Student: How does a binder grip a surface where acidic and basic side chains crowd together among a few hydrophobic ones? That is the problem at this largely helical site on late competence development protein ComFB.

The target sequence is: MTQQTLIIRGIDVGMIKNRNESRVAELLPQLMEEHYVDFIFDPLDIQDIYALSLNLIPAHYAQKGSIVLSDRLSDFEIRSRIRDAIERVLDNPTRADRS

The starting minibinder, 94 residues long, is: DEERVARAIEALRDQFREFAEQFGDPETQRAIELFAESMLYILQRAVQKGMSAERFERRMQRLLKMYEEEPPELAPLFQELYDIVWDAYAELAQ

Here is the predicted structure of the unmutated complex.
Amino acid sequence: MTQQTLIIRGIDVGMIKNRNESRVAELLPQLMEEHYVDFIFDPLDIQDIYALSLNLIPAHYAQKGSIVLSDRLSDFEIRSRIRDAIERVLDNPTRADRS
Amino acid sequence: DEERVARAIEALRDQFREFAEQFGDPETQRAIELFAESMLYILQRAVQKGMSAERFERRMQRLLKMYEEEPPELAPLFQELYDIVWDAYAELAQ
Repeated sequence: MTQQTLIIRGIDVGMIKNRNESRVAELLPQLMEEHYVDFIFDPLDIQDIYALSLNLIPAHYAQKGSIVLSDRLSDFEIRSRIRDAIERVLDNPTRADRS
Repeated sequence: DEERVARAIEALRDQFREFAEQFGDPETQRAIELFAESMLYILQRAVQKGMSAERFERRMQRLLKMYEEEPPELAPLFQELYDIVWDAYAELAQ
């Protein structure tokens, strides 16, 4: 992740991260190997799939000590959303000459 | 036309939601909802883009295989839902 420091009224908020980022980064390569082994994904496809996956998965920000805790989604649901992202990127390629 | 396709997709979505509600297990309900949402996306794109039956089948089978592996005891259920969507494709793609 970036080293950018985010300060609001003297408070560092840069450590508040969407916990799904690491989950997608871990699970996406597994899905590609398991179910998309015959597909070629260029670097822009990977970036689009990653970004779209995070948009499709409910954000999971948690701060230690907070009284509000969101439930962690199952790996099954995360993988399902990543798969949806892959299918959408394959349908709407940035470059026109893709099938 | 696009409105007719959209109404058909929504009717299927409602049908699958009602089907999922017949199960008391939240994990099974959620799996059905996720599978249905994915299938209906593929169906909508297939009709909108004039996808060939072969390409549609290949995409649907990839989805089905993912769900049959996790958990495998629900595979007959996912196959039934798949067959409903396939029939809708055959009707809407004409």

Tutor: It has to cover the hydrophobic groups while accommodating the charges. All structures and outcomes here are model predictions, not experimental measurements. At the start, the binder's helix 2 runs along the target from Phe76 to Asp91, while helix 3 meets that stretch and also the target's Leu31, His35, Tyr36 and Phe39.

Student: How would you describe the impact of K49Q with L63A on binding?

Tutor: Positive, the model predicts, so this mutant becomes the current lead. Binder position 63, in helix 3, rests against the target's Arg83 as either leucine or alanine. Position 49, in helix 2, has no lasting target contact before or after, while the binder's Tyr67 gains packing against the target's Ser80. A smaller residue at 63 may let the helix settle better, but the two mutations' effects cannot be separated.

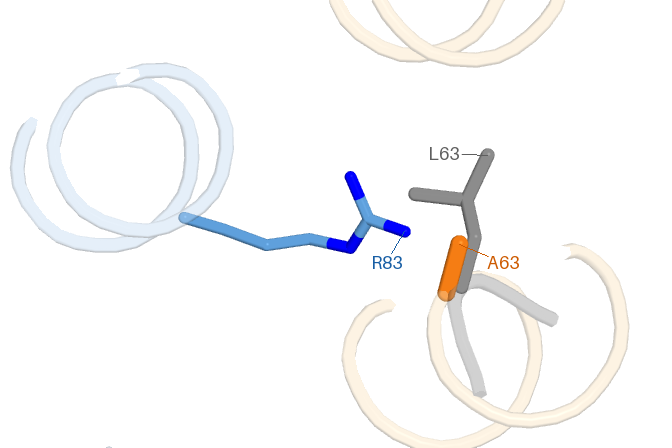
L63A beside the target's Arg83, with the old side chain gray, the new one orange and target residues blue. Here and below, any dashes link polar atoms that lie close in one sampled model; the text goes by what most predictions agree on, which may be fewer bonds.

Student: Should I expect E70P with F78M to leave binding intact, or change it?

Tutor: Expect a change for the worse. The binder's loop residue Glu70 forms a salt bridge with the target's Arg79, whereas proline only grazes the target's Phe76. Binder position 78, in helix 4, hardly reaches that ring either way. The lost charge pair is a plausible cause, though neither mutation is isolated.

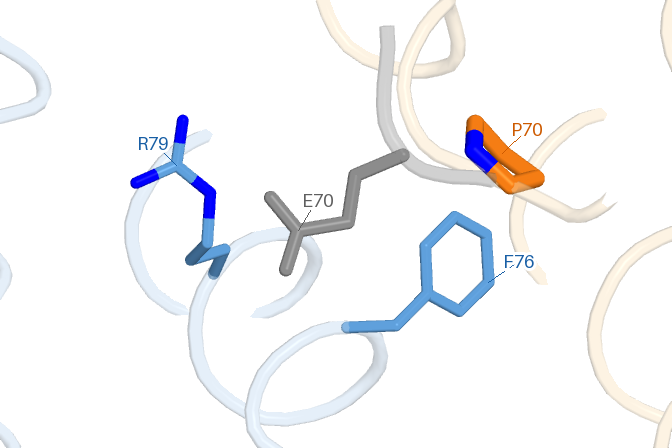
E70P with the target's Phe76 and Arg79.

Student: Explain what R62W does to binding.

Tutor: It severely impairs predicted binding. Arg62, in the binder's helix 3, lies against the target's His35, Tyr36 and Phe39 and pairs with its Glu87. Tryptophan yields no reliable pose, so its contacts are unknown. Perhaps the rigid double ring cannot fit where a flexible chain does.

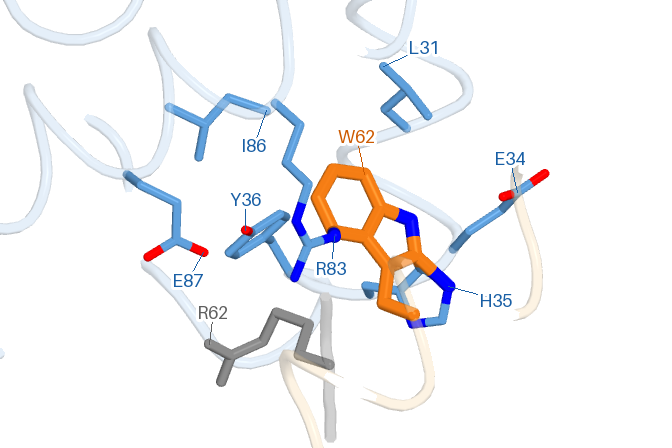
R62W among the target's Leu31, Glu34, His35, Tyr36, Arg83, Ile86 and Glu87.

Student: Is the R45Y mutant a stronger or weaker binder than the current lead?

Tutor: Weaker, by prediction. Arg45, in the binder's helix 2, holds the target's Asp91 through packing, a salt bridge and a hydrogen bond to its backbone. Tyrosine touches the target's Asp91 and Asn92 and hydrogen-bonds to the latter, but this neutral ring apparently cannot make up for the charged grip.

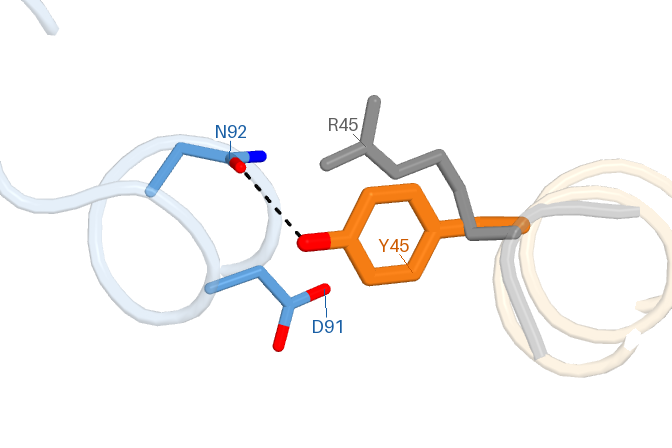
R45Y near the target's Asp91 and Asn92, with the old binder laid onto the new pose.

Student: What impact does M66F have on binding?

Tutor: A positive one in the model, and this mutant becomes the current lead. Met66, in the binder's helix 3, touches the target's Leu31, His35 and Arg83. Phenylalanine keeps those partners and adds Arg79 and Ser80. The ring probably fills the space more fully, since even arginines offer carbon-rich stems to pack against.

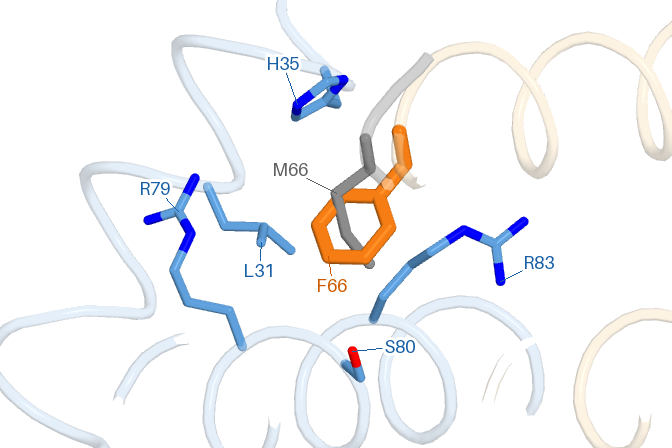
M66F among the target's Leu31, His35, Arg79, Ser80 and Arg83.

Student: Should I expect R62M to preserve binding, or change it?

Tutor: Expect it to stay about intact, so the lead keeps arginine. Methionine gives up the salt bridge to the target's Glu87 but still lies against its Tyr36 and Phe39, and removes a positive charge near its Arg83. Those effects may cancel. Given the tryptophan result, a slim, flexible shape seems more important here than charge.

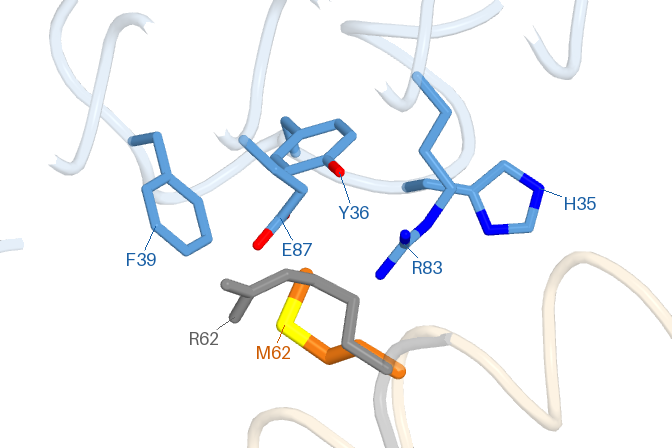
R62M with the target's His35, Tyr36, Phe39, Arg83 and Glu87.

Student: Explain what L34M does.

Tutor: It leaves predicted binding essentially unchanged, and leucine stays. In helix 2, the binder's Leu34 covers the target's Phe76, Glu77, Ser80 and Arg81. Methionine retains all but Arg81, suggesting that either hydrophobic chain serves this patch.

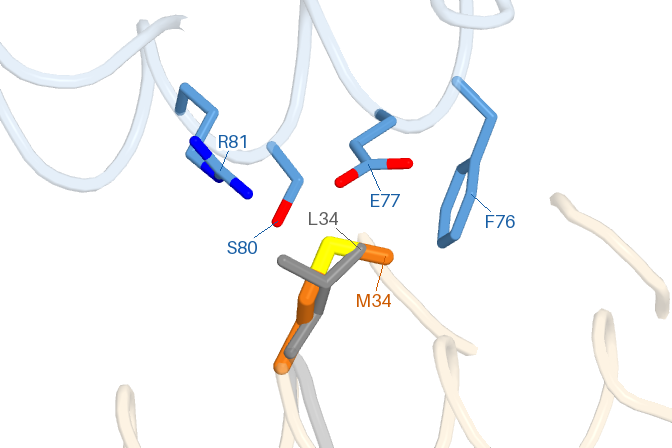
L34M against the target's Phe76, Glu77, Ser80 and Arg81.

Student: Is the D1G mutant stronger or weaker than the current lead?

Tutor: Neither; it is predicted to be about on par and is not kept. The binder's first residue sits in a loop and makes no persistent target contact as aspartate or glycine.

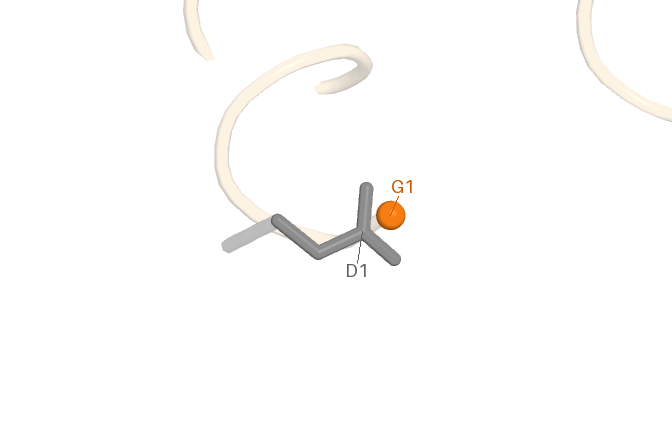
D1G, with no target residue close enough to draw.

Student: How would you describe the impact of Y41D?

Tutor: Positive, according to the prediction, making this the current lead. Tyr41, in the binder's helix 2, leans on the target's Arg88 and hydrogen-bonds to its Asp91. Aspartate instead forms a salt bridge with Arg88, which likely suits that basic side chain better. Other contacts shift too: the binder's Gln49 gains a hydrogen bond to the backbone of Asp91, while its Arg59 loses a salt bridge with the target's Glu87.

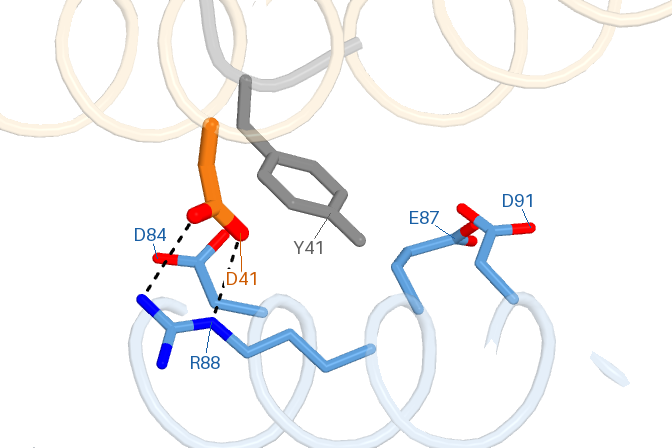
Y41D with the target's Asp84, Glu87, Arg88 and Asp91.

Student: Should Q44E with P76G leave binding intact, or change it?

Tutor: Leave it intact, the model suggests, and the lead stays as it is. Binder positions 44, in helix 2, and 76, in helix 4, have no stable partner on the target before or after.

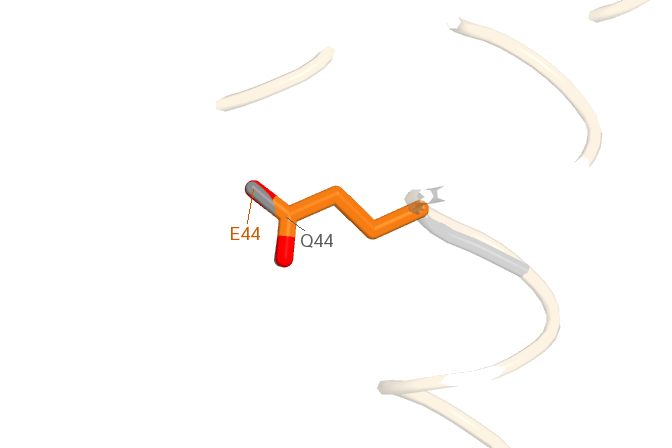
Q44E, with no target residue near enough to show.

Student: Explain what R62W and A63S do together.

Tutor: They sharply impair modelled binding. In the lead, the binder's Arg62 touches the target's Phe39 and pairs with its Glu87, while the binder's Ala63 just brushes the target's Arg83. The mutant cannot be placed with confidence. R62W alone does similar damage to an earlier lead, so tryptophan is the likelier cause, and serine's share is unknown.

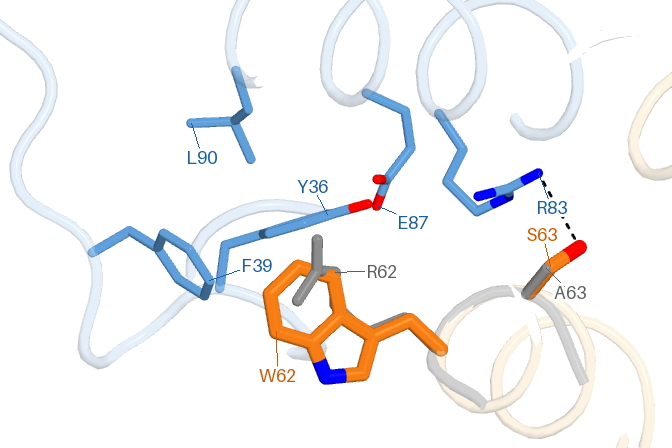
R62W and A63S with the target's Tyr36, Phe39, Arg83, Glu87 and Leu90.

Student: Is the mutant with A31V and S38T stronger or weaker than the current lead?

Tutor: Weaker, as computed. Both helix 2 positions keep their partners: the binder's Val31 meets the target's Phe76, and its Thr38 hydrogen-bonds to the target's Asp84. Elsewhere, however, some packing against the target's Ser80 and Asp91 disappears. The bulkier, branched side chains may nudge the helix, though neither can be blamed alone.

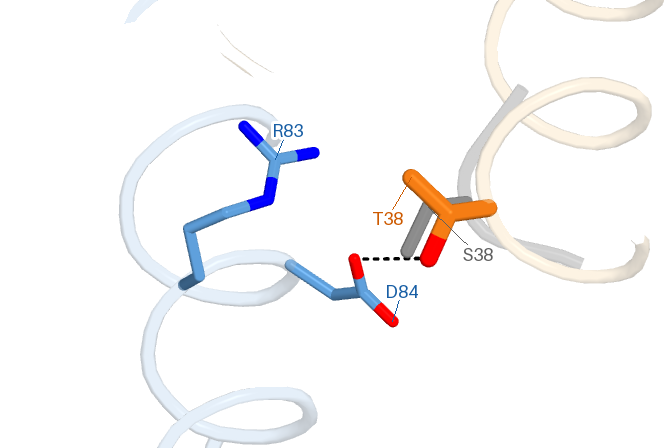
S38T beside the target's Arg83 and Asp84.

Student: What is the impact of D41H?

Tutor: Strongly negative, in the prediction. Histidine still touches the target's Arg88, but the salt bridge is gone, as is the hydrogen bond from the binder's Gln49 to the target's Asp91. Aspartate outperforms both tyrosine and histidine, which points to negative charge as the useful feature here.

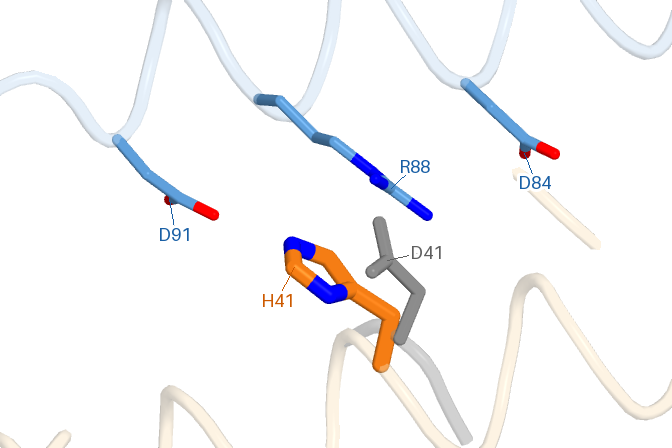
D41H with the target's Asp84, Arg88 and Asp91.

Student: Should I expect S38K with E70M to leave binding intact, or change it?

Tutor: Expect a large change for the worse. In the lead, the binder's Ser38 hydrogen-bonds to the target's Asp84, and its Glu70 rests on the target's Phe76. The mutant has no trustworthy pose to compare. Lysine might be too long for this spot despite the nearby acid, but the methionine could also contribute.

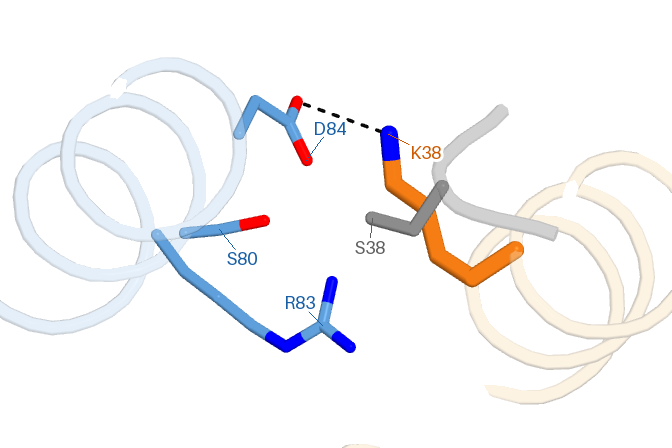
S38K near the target's Ser80, Arg83 and Asp84.

Student: Explain what V47L does to binding.

Tutor: It leaves computed binding about the same and is not carried forward. Although binder position 47 belongs to helix 2, neither valine nor leucine steadily engages the target.

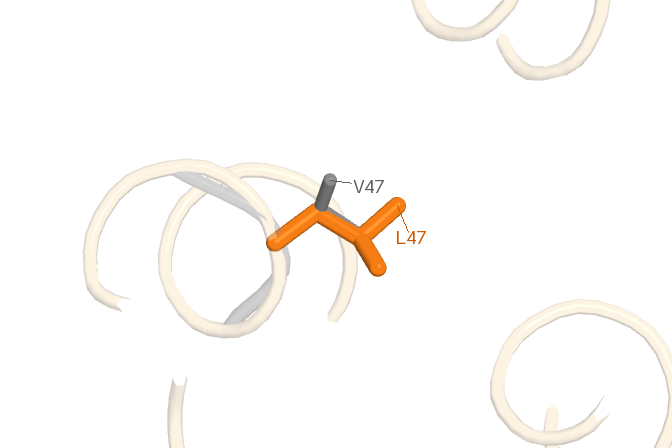
V47L, with no target residue within drawing range.

Student: Is the A63K mutant stronger or weaker than the current lead?

Tutor: Far weaker, the model predicts. The binder's Ala63 only skims the target's Arg83, and with lysine no dependable pose emerges. A long, positive side chain could both crowd and repel that arginine, so a light contact need not mean spare room.

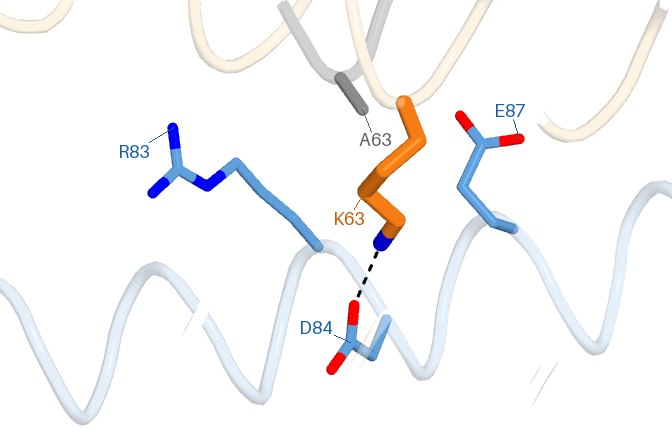
A63K with the target's Arg83, Asp84 and Glu87.

Student: How would you describe the impact of E21A with V85S?

Tutor: Negligible, by prediction, so neither is kept. Binder positions 21, in helix 1, and 85, in helix 4, make no sustained target contact in either form. The hydrogen bond from the binder's Tyr67 to the target's Ser80 drops out without evident cost.

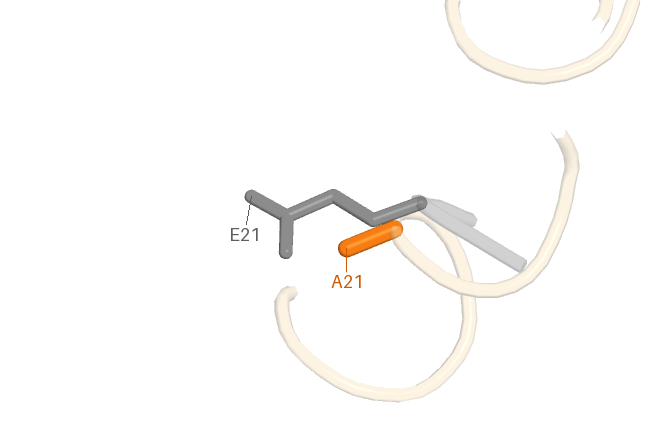
E21A, with no target residue close enough to appear.

Student: Should I expect R45N to leave binding intact, or change it?

Tutor: Change it for the worse, in the model. Asparagine hydrogen-bonds to the target's Asp91 but gives up arginine's salt bridge there, along with its packing against the target's Arg88 and Asp91. As with tyrosine, a neutral hydrogen bond seems a poor substitute for a long, positive side chain.

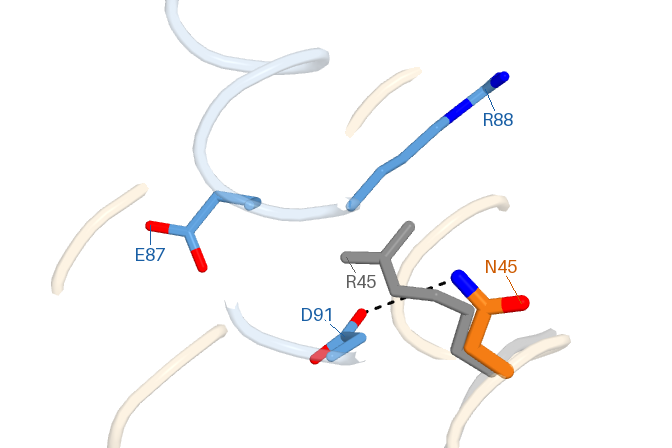
R45N near the target's Glu87, Arg88 and Asp91.

Student: Which design comes out best overall?

Tutor: The one carrying K49Q, L63A, M66F and Y41D. It is predicted to bind far better than the starting design, and its interface is modelled with confidence.

Its sequence is: DEERVARAIEALRDQFREFAEQFGDPETQRAIELFAESMLDILQRAVQQGMSAERFERRMQRALKFYEEEPPELAPLFQELYDIVWDAYAELAQ

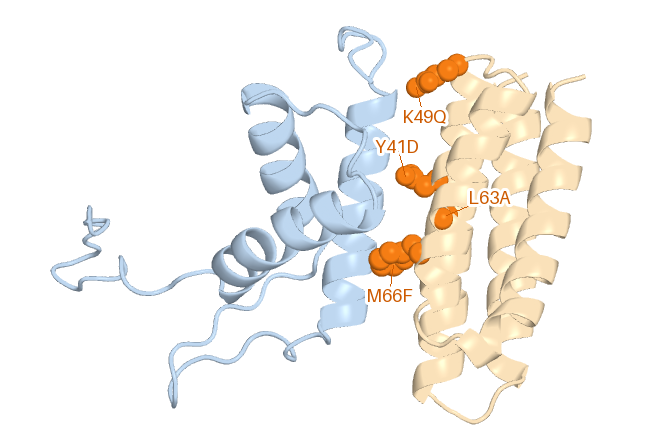
The whole final complex, with the target pale blue, the binder pale orange and side chains that differ from the start as orange spheres.

Student: So what does this target want from a binder?

Tutor: On the binder's helix 2, the predictions favor aspartate at 41 for the target's Arg88 and arginine at 45 for its Asp91. Leucine or methionine at 34 suits the patch around the target's Phe76. Small residues look preferable at 31, against that ring, and at 38, where serine meets the target's Asp84, though this evidence comes from paired mutations.

On helix 3, they favor phenylalanine at 66, between the target's Leu31, His35 and Arg83, and a flexible arginine or methionine at 62, by its Phe39. Alanine at binder position 63, glutamine at 49 and glutamate at 70 are worth keeping, although their individual benefits are less certain.

The predictions argue against tryptophan at 62, lysine at 63, and giving up the charges at 41 and 45, while mutations away from the interface make little difference. They favor a binder that matches the target's Arg88 and Asp91 with opposite charges and adds bulk only where there is space to fill.